# Tuning a minibinder against a DUF192 protein

The target is a DUF192 domain-containing protein from unclassified Halobacteriales.

Target sequence: MEIVHQESGEPLATTVEIADTRLARARGLMFRQSIPDDDALVLSYDGQSTRRLHMLFVPFDIDAIWLADGVVQATKRLPAWIGHGRAVADTVVELPVGAADGVEPGDHVRLAQTGQSRSSHVQ

Starting minibinder: DEEEEKEEEEQAELVAEIALEEAGGRKEEAVEEAEKIYEAIEEEDDRSFTLKVIKLMKKLISQ

A model of the two together, with the target as the first chain:
């Protein structure tokens, strides 16, 4: 699975972890030592609402993208420990610093399968 | 409004629980670390969230 910035055609990440439970989203990147250059953590929510990110117990900086129906609502660089951000979103993408360079509000971001985007046509 | 406040409270509770679980036998050190971060945060809204987490951590330790 990869995350693609459609306007540039460039991948933002090629290894994707999905957090789709209240606990997984709350933990986020807490207590990890780093996030690898090709990795993303995707916080997946039901519906759109104000989505707050915190960096408490996250000892490295990240880039964050808030998405609503695949459309970028905001981007922000969040410093280790003290970073916070929020925007209305159904999805938040947490990335290594630099990965969101060139991504702007109104851009389109898509999650796609890497080299395995087709499902088996036979059942 | 009230749904956002409830979500924020639930998030703070989960963050506090996760932090204490990861701290193991070093729960007071985790609180002290969070307090140092609280002092470093400039935005009032951001400080409010971190303070809520700290209060919940202390409450859970006292149980």
């Amino acid at each position: 699975m990869e995350i693609v910035h459609q306007e540039s055609g460039e991948p933002l990440a090629t290894t994707v972890e999905i957090a789709d439970t209240r606990l997984a989203r709350a933990r986020g990147l807490m207590f990890r030592q780093s996030i690898p250059d090709d990795d993303a953590l995707v916080l997946s929510y039901d519906g759109q609402s104000t989505r707050r990110l915190h960096m408490l117990f996250v000892p490295f900086d990240i880039d964050a993208i808030w998405l609503a129906d695949g459309v970028v609502q905001a981007t922000k660089r969040l410093p280790a420990w003290i970073g916070h951000g929020r925007a209305v979103a159904d999805t938040v993408v947490e990335l290594p610093v630099g990965a969101a360079d060139g991504v702007e509000p109104g851009d389109h971001v898509r999650l796609a399968q890497t080299g395995q985007s087709r499902s088996s046509h036979v059942q | 409004d009230e749904e956002e406040e409830k979500e924020e409270e639930e998030q703070a509770e989960l963050v506090a629980e996760i932090a204490l679980e990861e701290a193991g036998g070093r729960k007071e050190e985790a609180v002290e670390e969070a307090e140092k971060i609280y002092e470093a945060i400039e935005e009032e809204d951001d400080r409010s969230f971190t303070l809520k987490v700290i209060k919940l951590m202390k409450k859970l330790i006292s149980q």

Every structure and every effect on binding here is computed rather than measured, reflecting how a structure prediction model judges the interface.

## Trial 1: What does L14→E do?

In the binder's first helix, L14 rests against target R22, L23 and A26. Glutamate puts a charge on this hydrophobic position.

Result: Predicted affinity decreases, so the starting design remains the current lead. E14 forms a salt bridge with target R22 but loses L23, suggesting that the charge pair does not repay the lost nonpolar contact.

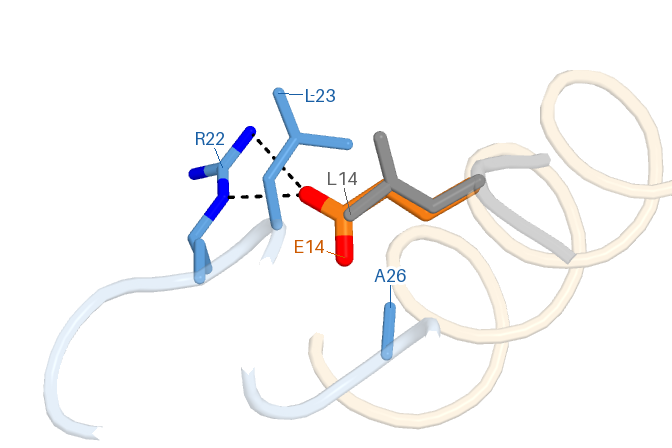
Binder L14→E, with the old side chain in gray, the new one in orange, and target R22, L23 and A26 in blue. Each close-up shows one of several predicted models, with close polar atoms joined by dashes; a bond that most other predictions lack is treated as absent in the text.

## Trial 2: How do E4→H, V15→F, D46→L and F49→L fare together?

Binder E4 contacts target T50, while V15 meets target M30 and H54. In the third helix, D46 touches target H84, and F49 lies against target R52 and H54.

Result: The modelled interface deteriorates sharply, and the changes are dropped. The binder cannot be placed reliably, so no contacts explain the loss. Crowding by phenylalanine at position 15 is one possibility among several.

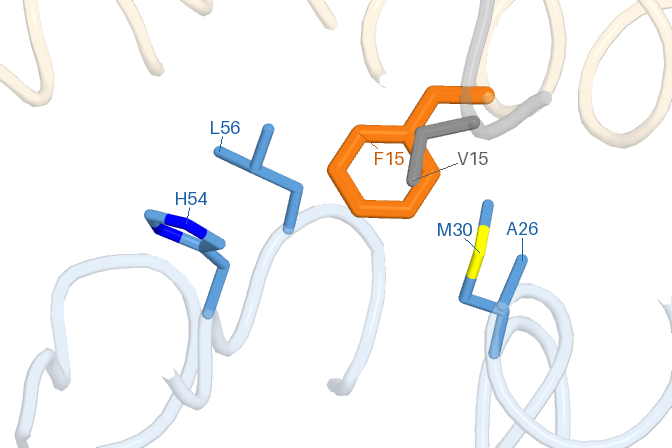
Binder V15→F with target A26, M30, H54 and L56.

## Trial 3: What happens with D45→S?

Binder D45, in the third helix, forms salt bridges with target R52 and R86. Serine is smaller and uncharged.

Result: Predicted affinity is about the same, and the current lead stays. S45 only grazes target R86, so those bridges may contribute little, as is common when water competes for charged groups.

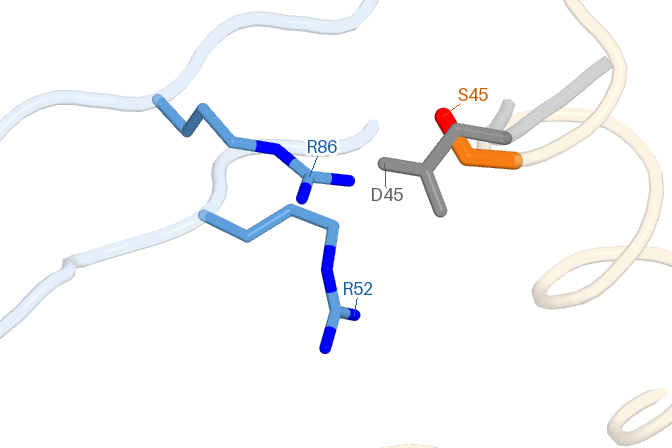
Binder D45→S with target R52 and R86.

## Trial 4: What comes of E4→L, E22→V, E33→Y and I37→W?

Binder E4 touches target T50, and E22 pairs with target R27 while contacting F31. In the second helix, E33 meets target W81, and I37 sits against target L56, W81 and I82.

Result: Expected binding hardly moves, and the set is not kept. L4 and Y33 retain their partners, V22 loses the salt bridge, and W37 loses target L56. Gains elsewhere, including binder A30 against target F57, may offset the losses.

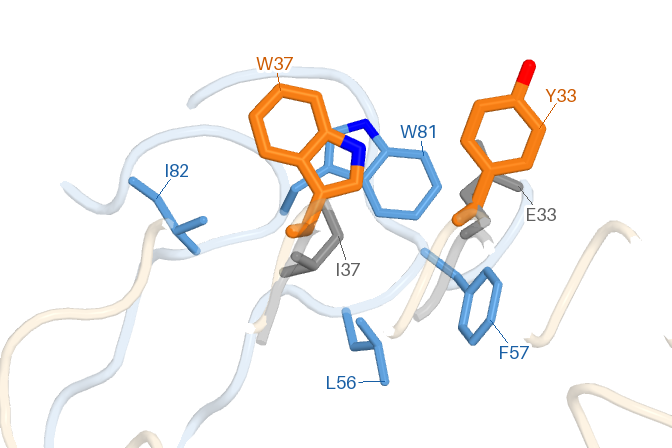
Binder I37→W and E33→Y with target L56, F57, W81 and I82.

## Trial 5: How does E4→A play out?

Near the binder's N terminus, E4 leans on target T50. Alanine cuts the side chain back to a methyl group.

Result: Predicted binding holds level, leaving the current lead in place. A4 makes only glancing contact with target S49 and T50, which suggests that little depends on this side chain.

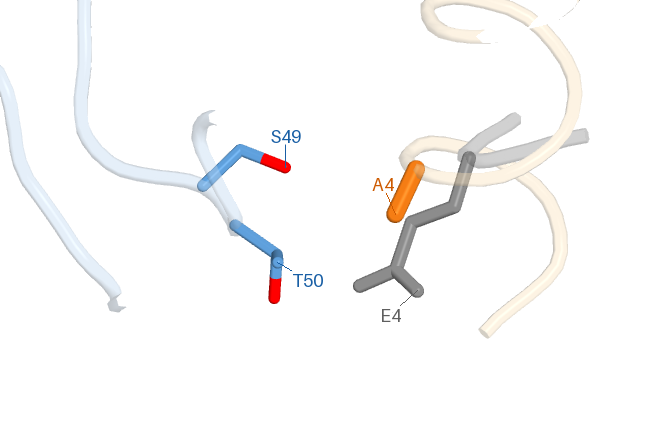
Binder E4→A with target S49 and T50.

## Trial 6: What is the effect of I37→V?

Binder I37 faces the hydrophobic patch formed by target L56, W81 and I82. Valine is similarly branched but one carbon smaller.

Result: Predicted affinity increases, and this design becomes the current lead. V37 keeps the same partners, while binder A30 now reaches target F57 and binder A34 reaches target L56. The smaller side chain probably lets the second helix settle closer.

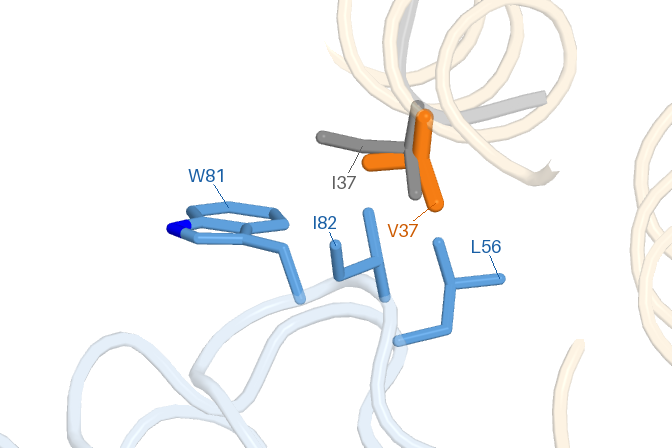
Binder I37→V with target L56, W81 and I82.

## Trial 7: How does the interface respond to A19→Y?

In the current lead, A19 of the first helix sits against target F31 and F57. Tyrosine brings another aromatic ring to that neighborhood.

Result: This variant is expected to be a much weaker binder and is discarded. Y19 adds contact with target L56, but binder A30 and A34 lose their hold on target F57 and L56. The ring likely wedges the second helix away.

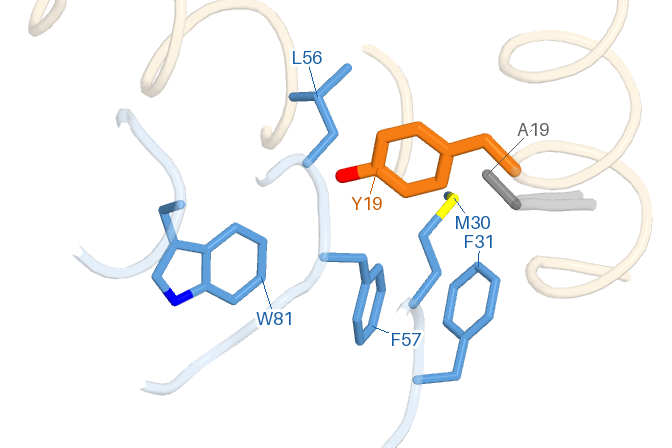
Binder A19→Y with target M30, F31, L56, F57 and W81.

## Trial 8: What do E10→W, E22→Q, A40→L and V53→M do together?

Binder E10 and E22 form salt bridges with target R22 and R27, respectively. Binder A40 skims target I82, and V53 contacts target L56.

Result: The modelled interface is about as good as before, and nothing carries forward. Both bridges go, but W10 lies against target R22, L40 engages target I82, and M53 adds target H54. Extra packing may roughly balance the lost charge pairing.

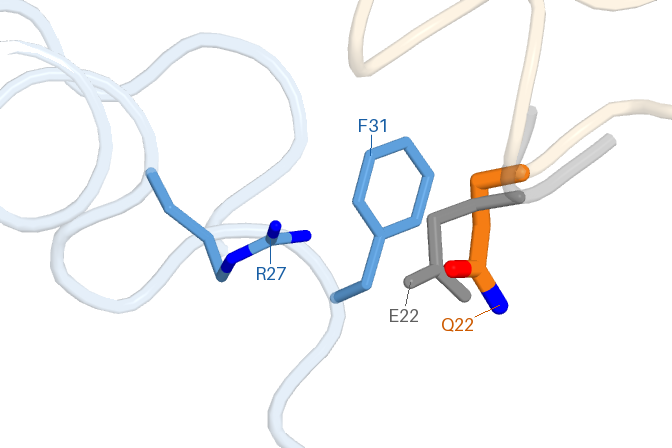
Binder E22→Q with target R27 and F31.

## Trial 9: What follows from E8→D and D45→S?

Binder E8 pairs with target R52, while D45 now only brushes target R52 and R86.

Result: There is no clear shift in predicted affinity, so the current lead stands. D8 preserves the salt bridge, S45 hydrogen-bonds to target R86, and binder D46 pairs with target R52. These flexible arginines seem to accept several arrangements of polar partners.

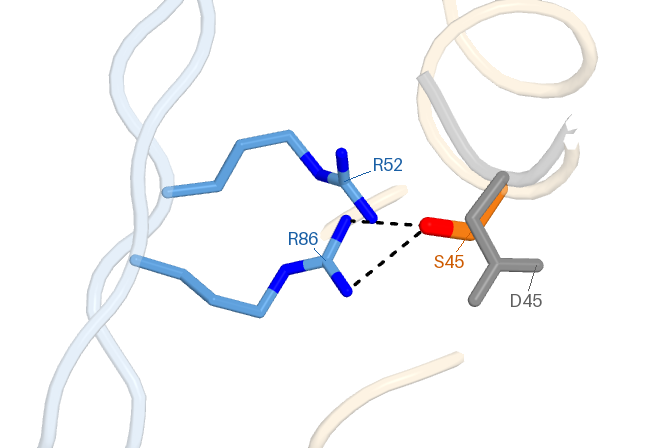
Binder D45→S beside target R52 and R86.

## Trial 10: How do L14→D, E33→K, D45→S and S48→A fare?

Binder L14 contacts target R22, L23 and A26, and E33 touches target W81. Binder D45 lightly meets target R52 and R86, while S48 has no consistent target partner.

Result: The combination is predicted to boost binding and becomes the current lead. D14 trades target L23 for a salt bridge with R22, and K33 adds target F57. Binder E8 and D46 gain bridges to target R86 and R52, respectively, while S45 and A48 remain peripheral. No single change can take the credit, especially since glutamate made the same trade at position 14 and lowered predicted affinity.

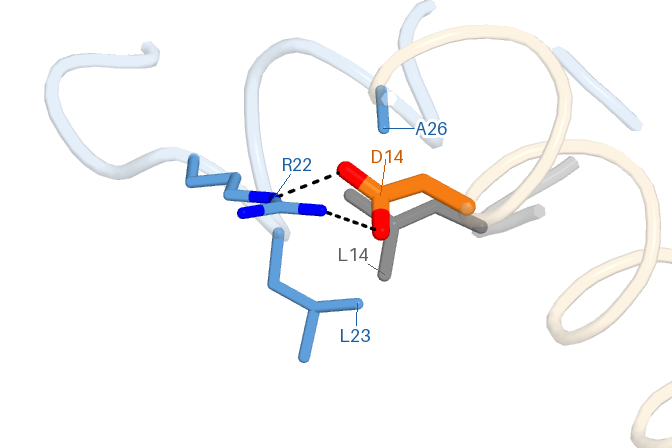
Binder L14→D with target R22, L23 and A26.

## Trial 11: What happens with E8→D and D14→L?

Binder E8 now bridges target R52 and R86. D14, which returns to leucine here, pairs with target R22 and touches A26.

Result: Predicted affinity stays roughly where it was, and neither change is adopted. D8 keeps only target R52, and L14 contacts target R22 and A26 without a salt bridge. Aspartate at position 14 therefore seems unlikely to explain the previous gain alone.

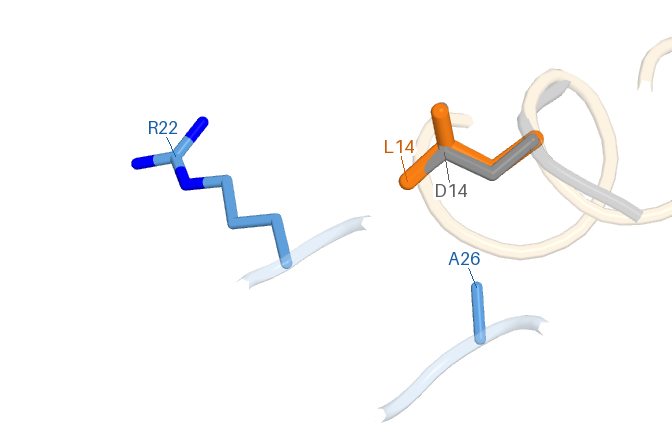
Binder D14→L with target R22 and A26.

## Trial 12: What comes of E8→D with A34→V?

Binder E8 again starts out paired with target R52 and R86. In the second helix, A34 touches target L56.

Result: The modelled interface improves, and both changes join the current lead. V34 spans target L56 and F57, binder I18 gains target F31, and D8 retains the bridge to target R52. Fuller hydrophobic packing is a plausible cause, since earlier pairs containing E8→D were neutral, but A34→V is not tested alone.

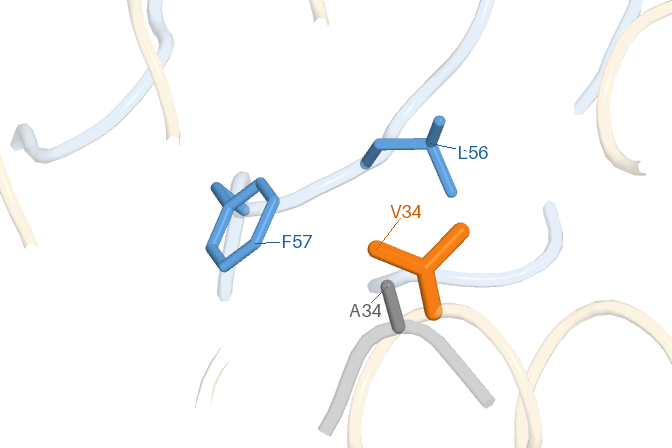
Binder A34→V with target L56 and F57.

## Trial 13: How do E3→Y, E4→Q, Q11→L and I18→V play out?

Binder E3 has no regular target contact, E4 meets target T50 and R86, and Q11 hydrogen-bonds to the backbone of target R52. Binder I18 nestles among target L23, A26, R27, M30 and F31.

Result: Expected binding is essentially unchanged, so the set is left behind. Y3 reaches target S49, and L11 swaps its hydrogen bond for packing against target A26 and R52. Q4 loses target R86, and V18 loses target L23 and A26. The gains and losses may cancel.

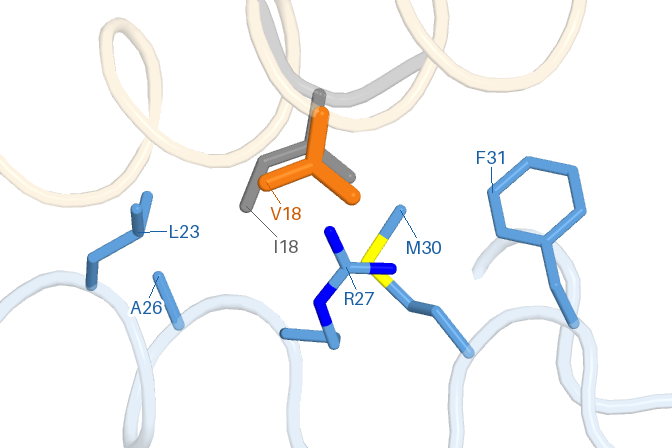
Binder I18→V with target L23, A26, R27, M30 and F31.

## Trial 14: What is the effect of E43→A and D46→E?

E43, in a binder loop, grazes target R86. Binder D46 forms a salt bridge with target R52 and rests against H84.

Result: The pair is predicted to diminish binding and is not kept. E46 has the same partners and A43 skims target H84, but binder S45 loses a hydrogen bond to target R52. The longer acid may disturb this polar network, or the loop's lost charge may matter.

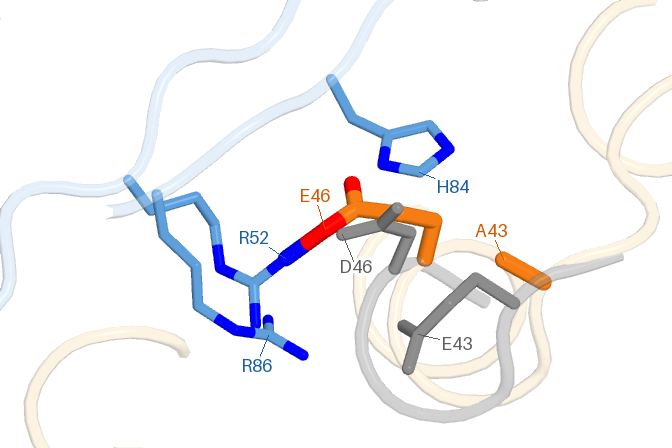
Binder D46→E and E43→A with target R52, H84 and R86.

## Trial 15: What do E4→R, Q11→E, D14→A and A30→G do?

Binder E4 and D14 pair with target R86 and R22, respectively. Q11 bonds to the target's R52 backbone, and A30 contacts target F57.

Result: Predicted affinity decreases, and the current lead is retained. Both salt bridges and the backbone hydrogen bond vanish, E11 touches target A26 instead, and G30 scarcely reaches target F57. Several losses probably add up, and glycine may also loosen the helix.

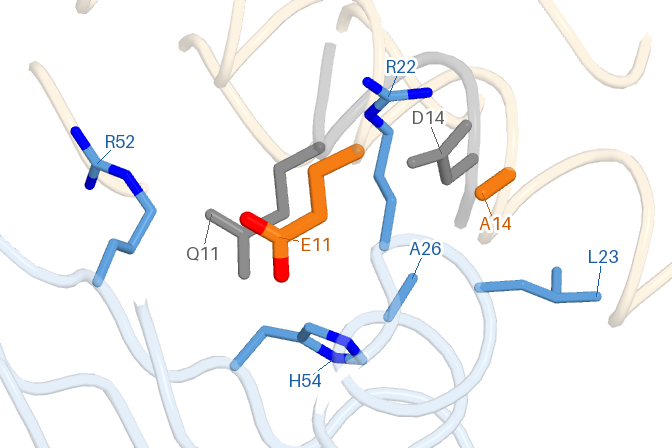
Binder Q11→E and D14→A with target R22, L23, A26, R52 and H54.

## Trial 16: What follows from E3→L, E10→R, D14→K and A30→I?

Binder E10 and D14 both form salt bridges with target R22. A30 touches target F57, and E3 has no lasting target partner.

Result: A weaker binder is expected, so these changes are dropped. R10 disengages, K14 keeps only target A26, and binder E7 loses its bridge to target R51. L3 stays clear, and I30 still meets target F57. Repulsion near target R22 is a likely contributor, though it is not isolated.

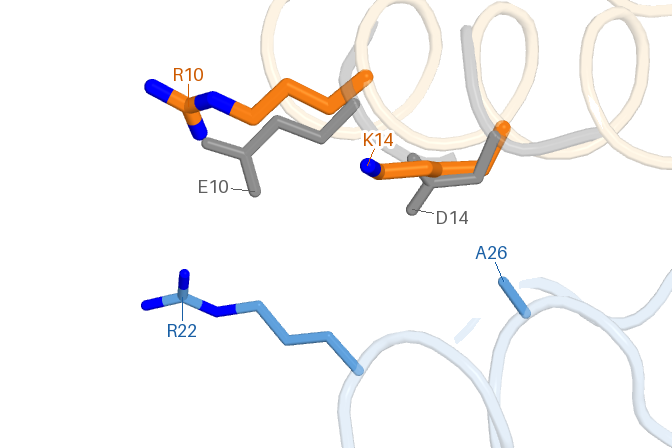
Binder D14→K and E10→R with target R22 and A26.

## Trial 17: How do E32→K and K36→A fare?

Binder E32 and K36 lie in the second helix, neither in sustained contact with the target. One charge is reversed and the other removed.

Result: Predicted binding is much the same, and the current lead stays. Neither new residue engages the target, which probably explains the tolerance. Binder E10 loses its bridge to target R22 without evident cost.

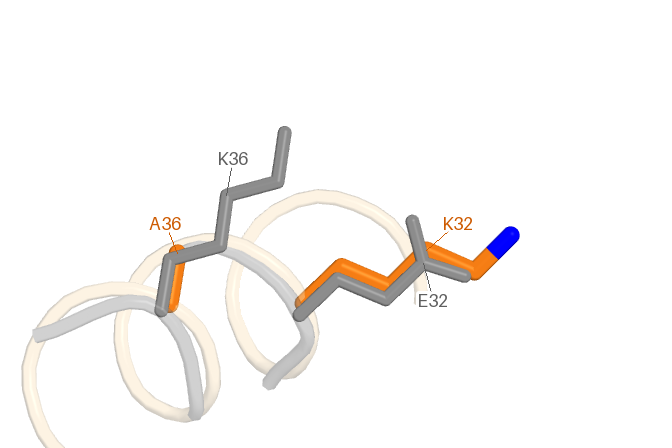
Binder E32→K and K36→A, with no target residue close enough to draw.

## Trial 18: What happens with E28→L and K36→A?

Like K36, binder E28 sits in the second helix without a stable target partner. Both become nonpolar.

Result: The modelled interface neither clearly improves nor deteriorates, and the pair is not adopted. L28 and A36 stay off the target. Binder E7 and E10 lose their bridges to target R51 and R22, suggesting again that some charge pairs are dispensable.

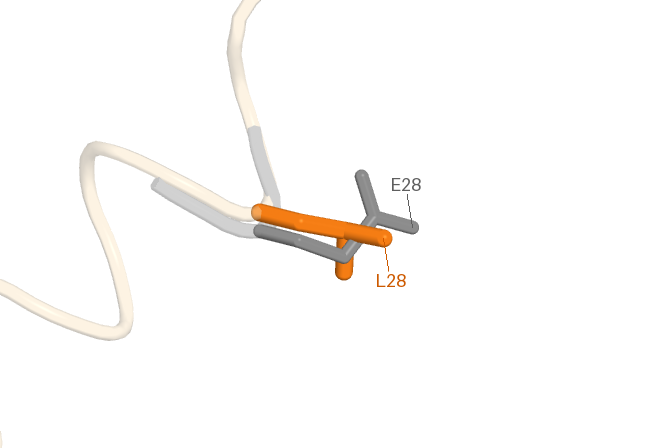
Binder E28→L, with no target residue near enough to show.

## What this target wants from a binder

The best design overall comes from trial 12 and carries E8→D, L14→D, E33→K, A34→V, I37→V, D45→S and S48→A. It is expected to be a much stronger binder than the starting design, and its interface is modelled with confidence.

Final sequence: DEEEEKEDEEQAEDVAEIALEEAGGRKEEAVEKVEKVYEAIEEESDRAFTLKVIKLMKKLISQ

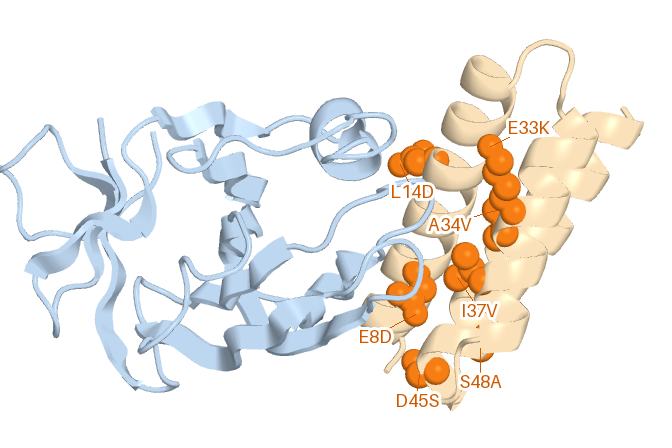
The final complex, with the target in pale blue, the binder in pale orange and side chains that differ from the start as orange spheres.

The predictions favor compact nonpolar side chains against target L56, F57, W81 and I82. Binder A19, A30, V34, V37 and V53 cover this patch, with valine at position 37 the only gain traced to a single change. Alongside them, hydrophobic binder V15, I18 and F49 cover the surface around target M30, F31 and H54.

Around that core, the predictions favor acidic or polar partners for the target's arginines. Binder E10 and D14 face target R22, and binder E22 faces target R27. Binder D8, S45 and D46 surround target R52, whose backbone hydrogen-bonds to binder Q11. Individual salt bridges are often expendable, and adding one does not guarantee higher predicted affinity.

The clearest thing to avoid is a bulky ring at binder position 19. Combined changes also argue, less directly, against positive charges facing target R22, against enlarging V15 while replacing D46 and F49, against lengthening D46 while neutralizing E43, and against stripping several polar contacts without adding packing in return.